Student: The site on this RpiB/LacA/LacB family sugar-phosphate isomerase from Pasteurellaceae mixes greasy helical surface with charged and polar side chains. How does a binder cover the first while satisfying the second? We start from a 75-residue minibinder.

Target: MKRIAIGSDHIGLEHKAFLIDKLTKQGHLVTDMGTYSAERTHYPIYAESVAQAIKQNKVDMGILICGTGVGISIAANKISGIRCALCSEEITALMCREHNDANIIAFGANIISPQKALALATLWLNTPYDGGRHQQRLDMIEDLATK

Starting binder: PAIVLGAALNDKGNLYVVLDTEKPPIMVKLPADKDGKVHPTKKKIQEIVKKMGIDPDEVGDETFRDIVKSHKKLQ

Modelled complex:
């Protein structure tokens, strides 16, 4: 049971709608941060909206979707405190939680199906962070943002 | 019957399977033994999903066969 912010550009609309429906049925509280129509838009808007919702403690975790997922993940990772993992395979969705404490997962709507995105999100949401030796590296990652 | 949506092995050898059930999709964890190996059985998986409130008959022979196939591909 998580509070989840989800955002996408126009390319990710179908995946976003599918995930909202399925994750709500899993018992999560899902907040749709846009976009809301097929009108062409710019993915950094939604990366920022989801990231800020996490930073303001309005949600626990975030999901971001664009065409390949690459651009929206790059944008999110510019914001301090955000660890966004672009995932296309189960192993990265699992390990980005266990080892990297990813608080945002990103998907490419042109890369994976909505059903695959749901499988990855389900793994990611239900997998706890391992802590321990991984924390030093997360601290180093955060320190990079002060340079 | 439950449908396998995805599966993964972590670095300790634990098997994670996402099942699409009549209820919302669930994640089943099968922990590795002391040798880092998982030995899935239909009965064990049925017991796990039953504890999660899922009808164990959703994990029939076909679902179990798909779980075994997924596990084999990961090895």
């Amino acid at each position: 049971m998580k509070r989840i912010a989800i955002g996408s550009d126009h390319i990710g609309l179908e995946h976003k709608a599918f995930l909202i429906d399925k994750l709500t049925k899993q018992g999560h509280l899902v907040t749709d941060m846009g976009t809301y129509s097929a009108e062409r838009t710019h993915y950094p808007i939604y990366a920022e909206s989801v990231a800020q919702a996490i930073k303001q403690n309005k949600v626990d975790m975030g999901i971001l979707i664009c065409g390949t997922g690459v651009g929206i993940s790059i944008a999110a990772n510019k914001i301090s405190g955000i660890r966004c993992a672009l995932c296309s395979e189960e192993i990265t969705a699992l390990m980005c939680r266990e080892h990297n404490d990813a608080n945002i997962i990103a998907f490419g709507a042109n890369i994976i199906s909505p059903q695959k995105a749901l499988a990855l999100a389900t793994l990611w949401l239900n997998t706890p962070y391992d802590g321990g030796r991984h924390q030093q590296r997360l601290d180093m990652i955060e320190d990079l943002a002060t340079k | 019957p439950a449908i396998v949506l995805g599966a993964a092995l972590n670095d300790k050898g634990n098997l994670y399977v996402v099942l699409d059930t009549e209820k919302p999709p669930i994640m089943v964890k099968l922990p590795a033994d002391k040798d880092g190996k998982v030995h899935p059985t239909k009965k064990k998986i049925q017991e796990i999903v039953k504890k999660m409130g899922i009808d164990p008959d959703e994990v029939g022979d076909e679902t179990f066969r798909d779980i075994v196939k997924s596990h084999k591909k990961l090895q």

Tutor: All structures and outcomes here are computed, and none is measured. The binder lays its strands across the target's helices, with its Tyr16, Val18, Pro25 and Met27 meeting leucines. From a loop, its Asp11 hydrogen-bonds to target His99 and its Lys12 forms a salt bridge with target Asp130. Each trial alters the best binder so far, the incumbent.

Student: Binder Asn10 rests against target Leu94 and Glu98 and hydrogen-bonds to the latter. Suppose Asn10→Ser is introduced. What happens to binding?

Tutor: It is predicted to weaken, so the starting design stays. Serine only grazes both residues, probably because it is too short to deliver a hydrogen bond where the amide does.

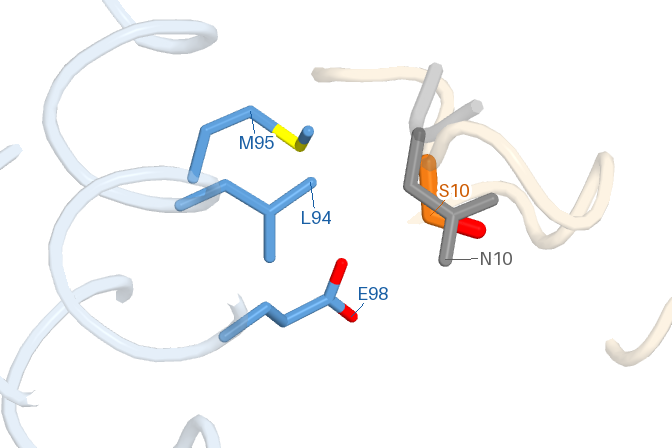
Binder Asn10→Ser, with the old side chain gray, the new one orange, and target Leu94, Met95 and Glu98 blue. Only one of the repeated predictions is pictured each time, with dashes for its possible hydrogen bonds; the text counts only contacts that most of the models share.

Student: Binder Pro24, in a loop, contacts target Lys25 and Gln26. Is Pro24→Arg predicted to improve on the incumbent?

Tutor: Yes, and it is carried forward. Arginine keeps both contacts, while binder Leu5 gains target Leu118, binder Val18 gains target Ala119, and binder Asp20 forms a salt bridge with target Lys22. Removing proline's constraint may let the neighboring strands settle closer.

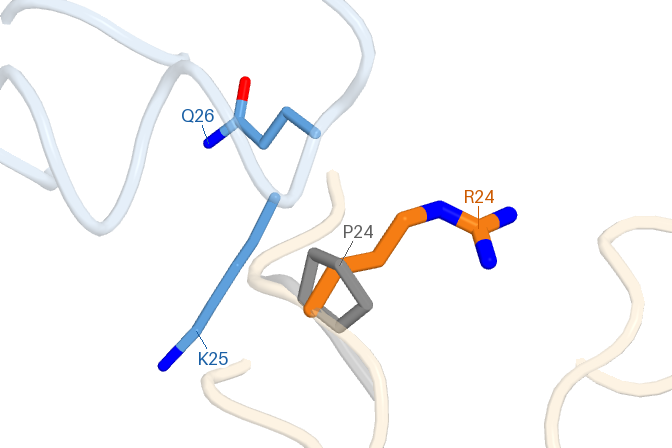
Binder Pro24→Arg beside target Lys25 and Gln26.

Student: Binder Val18, on the second strand, nestles among target Ala119, Thr122 and Leu123. Is Val18→Phe better, worse or a tie?

Tutor: Far worse, by prediction. The binder can no longer be placed reliably, so there are no new contacts to read. The ring is probably too large for the space valine fills.

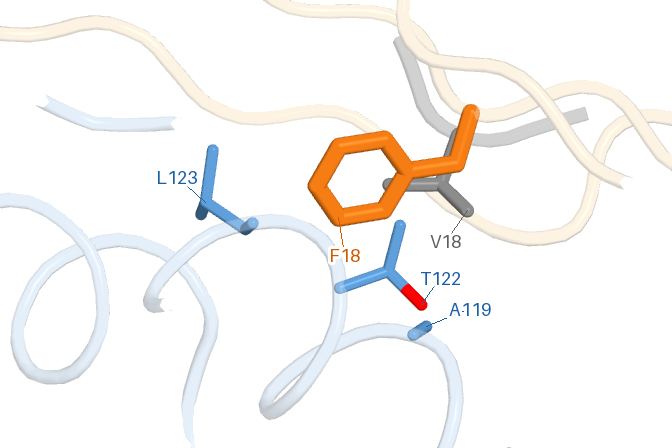
Binder Val18→Phe with target Ala119, Thr122 and Leu123.

Student: On that strand, binder Asp20 pairs with target Lys22. With Asp20→Trp, would the binder hold on more firmly?

Tutor: No, the modelled hold is less firm. Tryptophan contacts target Phe18, Lys22 and Leu118, but the salt bridge goes, and binder Pro25 loses touch with Lys22. The added surface apparently fails to repay those losses.

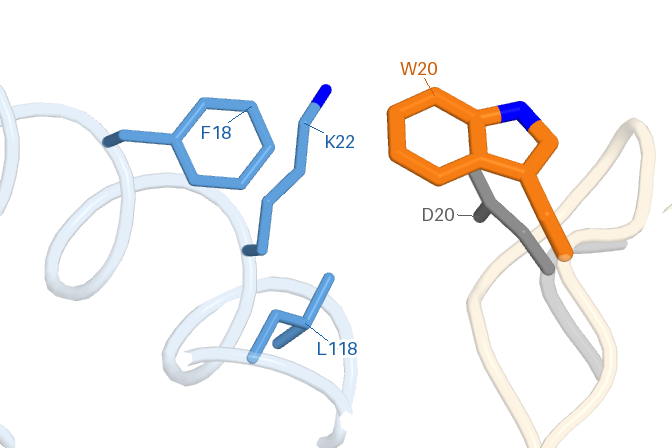
Binder Asp20→Trp with target Phe18, Lys22 and Leu118.

Student: Binder Ala7, on the first strand, just brushes target Glu90. Which way does binding move with Ala7→His?

Tutor: Downward, in the prediction. Histidine makes no more contact with Glu90 than alanine does, so the contacts leave the decline unexplained.

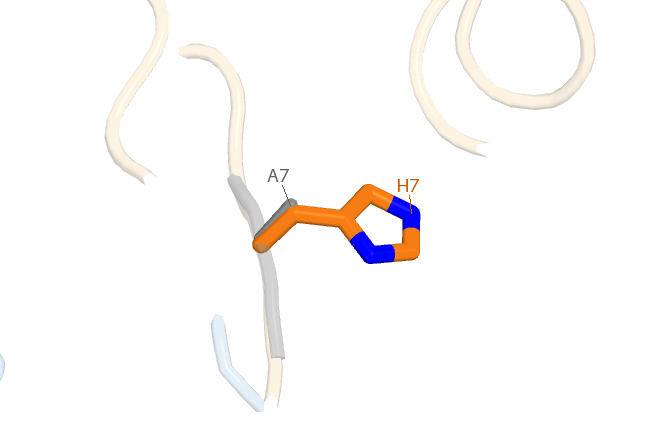
Binder Ala7→His, with no target residue close enough to draw.

Student: Binder Arg24 contacts target Lys25 and Gln26, and binder Met27, on the third strand, lies against target Leu123 and Asn126. Suppose Arg24→Gly/Met27→Phe is introduced. What happens?

Tutor: Binding is expected to weaken greatly, and no dependable arrangement of the complex emerges. Glycine may loosen the loop, or the rigid ring may crowd the target helix, but the trial cannot separate them.

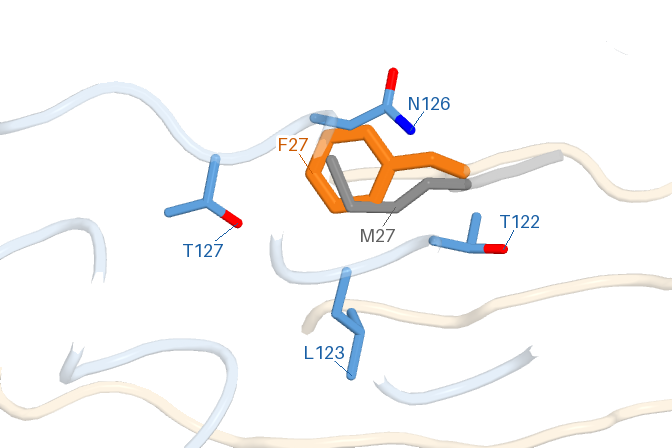
Binder Met27→Phe with target Thr122, Leu123, Asn126 and Thr127.

Student: Met27→Gln/Ile45→Val replaces that same methionine and a residue in the binder's first helix that has no lasting target contact. Is it a predicted improvement?

Tutor: Yes, and both swaps join Arg24 in the incumbent. Gln27 keeps target Leu123 but not Asn126, and Val45 still has no steady partner. Binder Pro25 gains a backbone hydrogen bond to target Gln26, although binder Asp11 nears the like charge of target Asp130. An amide may suit this partly polar edge, but neither swap can be credited alone.

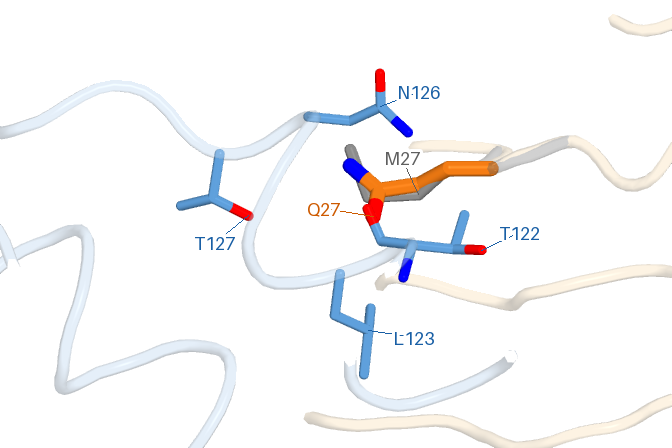
Binder Met27→Gln with target Thr122, Leu123, Asn126 and Thr127.

Student: Binder Leu9, on the first strand, skims target Ile91 and Leu94, while binder Tyr16, on the second, leans on Leu94. Is Leu9→Glu/Tyr16→Thr better, worse or a tie?

Tutor: Far worse, as computed. Glu9 skims the same pair, Thr16 meets target Leu123 instead, and binder Lys29 hydrogen-bonds to the backbone of target Asn126. Binder Asp11 moves away from target Asp130, but the binder also loses its Lys12 salt bridge and Pro25 hydrogen bond. Losing the ring, or putting charge near greasy residues, may shift the whole sheet.

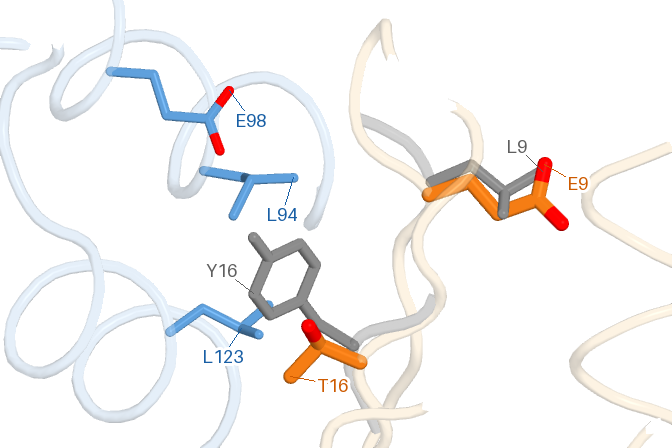
Binder Leu9→Glu/Tyr16→Thr with target Leu94, Glu98 and Leu123.

Student: Back at binder Ala7, which hardly reaches target Glu90, would Ala7→Ile give a firmer hold?

Tutor: No, a looser one is predicted. Isoleucine remains at the fringe of Glu90, so again the contacts offer no explanation. With both a polar and a greasy replacement faring worse, small size may be what matters here.

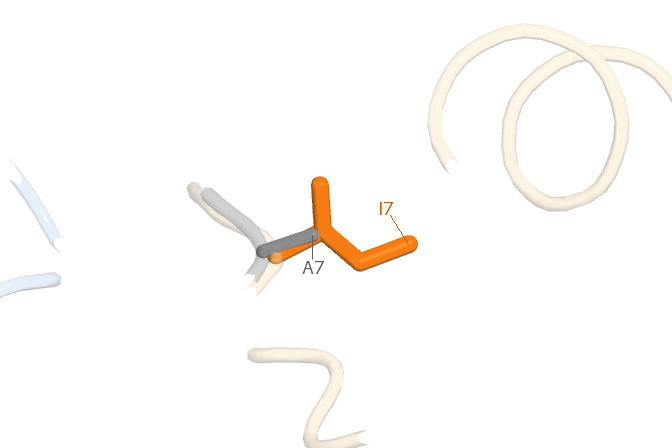
Binder Ala7→Ile, with no target residue near enough to show.

Student: Binder Gln27 touches target Leu123. In which direction does Gln27→Leu take binding?

Tutor: Downward, according to the model. Leucine contacts target Leu123 and Asn126, and binder Tyr16 gains Leu123 and a hydrogen bond to target Glu98. However, binder Pro25 loses its backbone bond to target Gln26. This single swap suggests that the edge prefers a polar side chain, even when a greasy one brings more contacts.

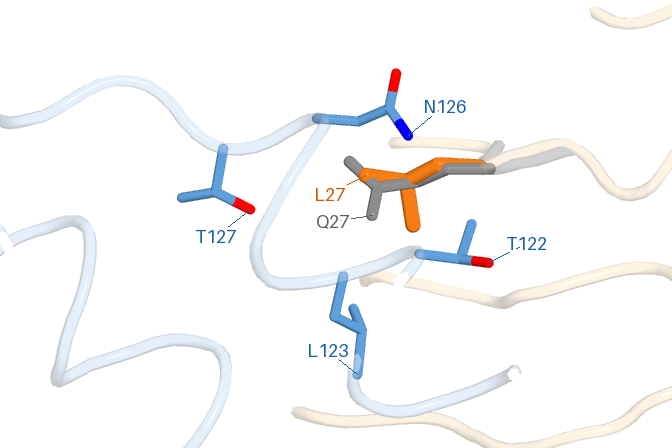
Binder Gln27→Leu with target Thr122, Leu123, Asn126 and Thr127.

Student: Binder Tyr16 covers target Leu94. Binder Pro25, on the third strand, contacts target Lys22, Gln26 and Leu118 and makes that backbone bond. Suppose Tyr16→Arg/Pro25→Ile is introduced. What follows?

Tutor: Predicted binding falls sharply, with no trustworthy placement of the binder. A charge in place of the ring beside Leu94 could be responsible, but so could the bulk of isoleucine.

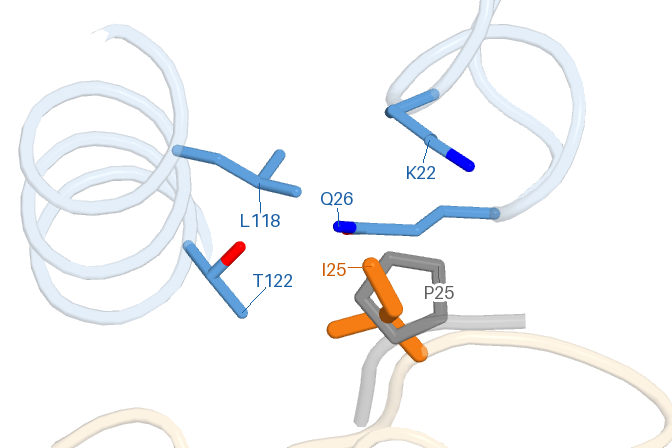
Binder Pro25→Ile with target Lys22, Gln26, Leu118 and Thr122.

Student: Binder Val18 still sits against target Ala119, Thr122 and Leu123. Is Val18→Leu predicted to beat the incumbent?

Tutor: No, it is a large step backward, and the model finds no convincing complex. Leucine and phenylalanine are both hydrophobic and both larger than valine, which suggests a tight size limit. Valine's branching near the backbone also suits a strand.

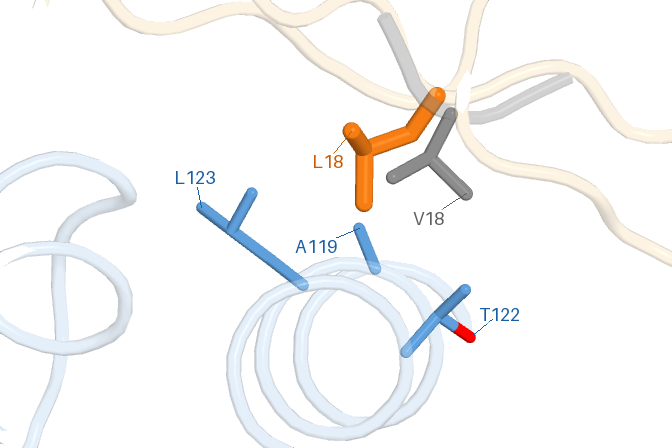
Binder Val18→Leu with target Ala119, Thr122 and Leu123.

Student: Binder Arg24 now lies along target Lys25. How would you tag Arg24→Glu: better, worse or tie?

Tutor: Worse, by a wide predicted margin. Glutamate makes only glancing contact with target Lys25 and Gln26, and no salt bridge appears despite the opposite charges. Arginine's long side chain may matter, so its earlier benefit probably involves more than removing proline.

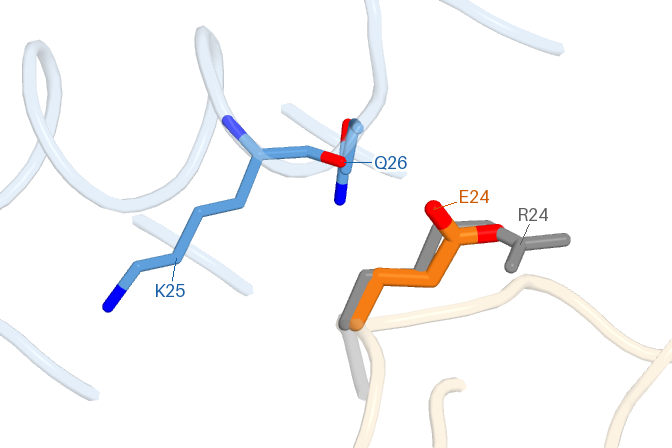
Binder Arg24→Glu beside target Lys25 and Gln26.

Student: Binder Tyr16 contacts target Leu94, and binder Ile26, on the third strand, grazes target Gln26 and Thr122. Would Tyr16→Asn/Ile26→Tyr hold on more firmly?

Tutor: No, far less firmly in the prediction. Asn16 keeps Leu94, Tyr26 finds no steady partner, and binder Gln27 gains a hydrogen bond to target Thr127. Meanwhile binder Asp20 and Pro25 lose target Lys22, and binder Arg24 loses target Lys25. That end of the interface seems to lift, through either swap or both.

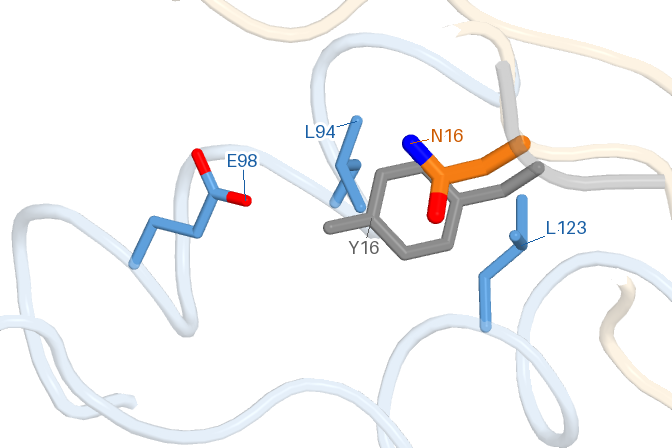
Binder Tyr16→Asn with target Leu94, Glu98 and Leu123.

Student: Binder Pro25 touches target Lys22, Gln26 and Leu118, with its backbone bond to Gln26. Which way does Pro25→Thr move binding?

Tutor: Upward, as modelled, and it becomes the incumbent. Threonine keeps only Leu118, and the binder also gives up its Asp20 salt bridge and the contact between its Arg24 and target Lys25. The contacts do not explain the gain. Threonine generally suits strands better than proline, so the benefit may lie in the binder's own structure.

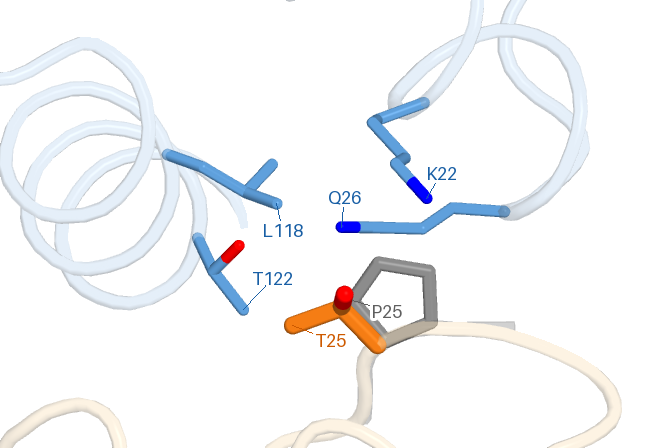
Binder Pro25→Thr with target Lys22, Gln26, Leu118 and Thr122.

Student: Binder Gly6, on the first strand, lightly meets target Glu90 and Ala119, and binder Gln27 now contacts target Leu123 and Asn126. Suppose Gly6→Ser/Gln27→Ala is introduced. What happens to binding?

Tutor: It is expected to weaken. Ser6 touches and hydrogen-bonds to Glu90, but binder Ala8 loses that residue, and Ala27 keeps only Asn126. The new bond may not offset the lost packing, though the blame cannot be assigned to one swap.

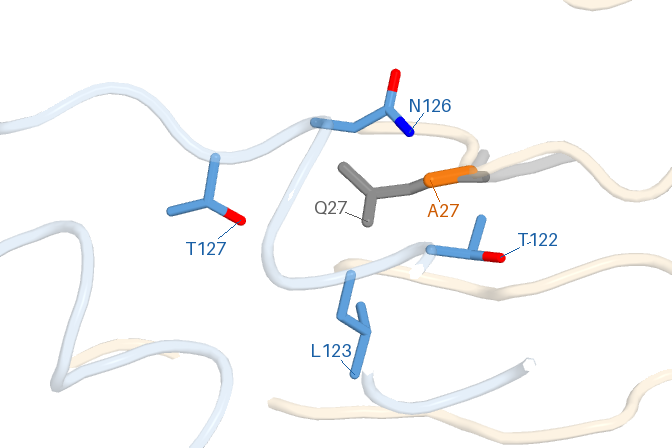
Binder Gln27→Ala with target Thr122, Leu123, Asn126 and Thr127.

Student: Which design comes out best overall?

Tutor: The one carrying Pro24→Arg/Pro25→Thr/Met27→Gln/Ile45→Val. It is predicted to bind far better than the start, and its interface is modelled with confidence.

Final binder: PAIVLGAALNDKGNLYVVLDTEKRTIQVKLPADKDGKVHPTKKKVQEIVKKMGIDPDEVGDETFRDIVKSHKKLQ

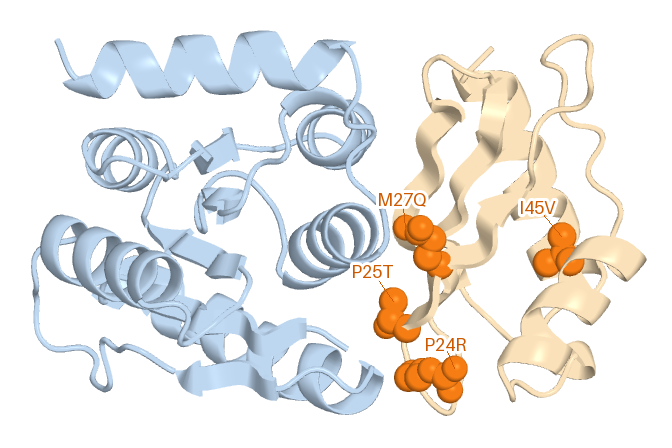
The whole final complex, with the target pale blue, the binder pale orange and side chains that differ from the start as orange spheres.

Student: So what does this target want from a binder?

Tutor: The predictions favor strands that fit closely over its hydrophobic patch. Binder Val18 supplies a compact, branched side chain against target Ala119, Thr122 and Leu123, while binder Leu5 and Thr25 cover target Leu118. Binder Tyr16 on target Leu94 looks worth keeping, although its replacements all come paired with other swaps.

Around that patch, they favor polar groups with enough reach: binder Asn10 to target Glu98, and binder Gln27 beside target Leu123 and Asn126. The binder's Ala8, Asp11 and Lys12 meet target Glu90, His99 and Asp130 respectively, though no trial swaps them. Arginine is favored at binder position 24 and threonine at 25, for reasons the final contacts do not settle.

In the binder, the predictions argue against enlarging Val18 or Ala7, shortening Asn10, or placing tryptophan at 20, glutamate at 24 or leucine at 27. On this surface, they reward a close fit more consistently than extra contacts.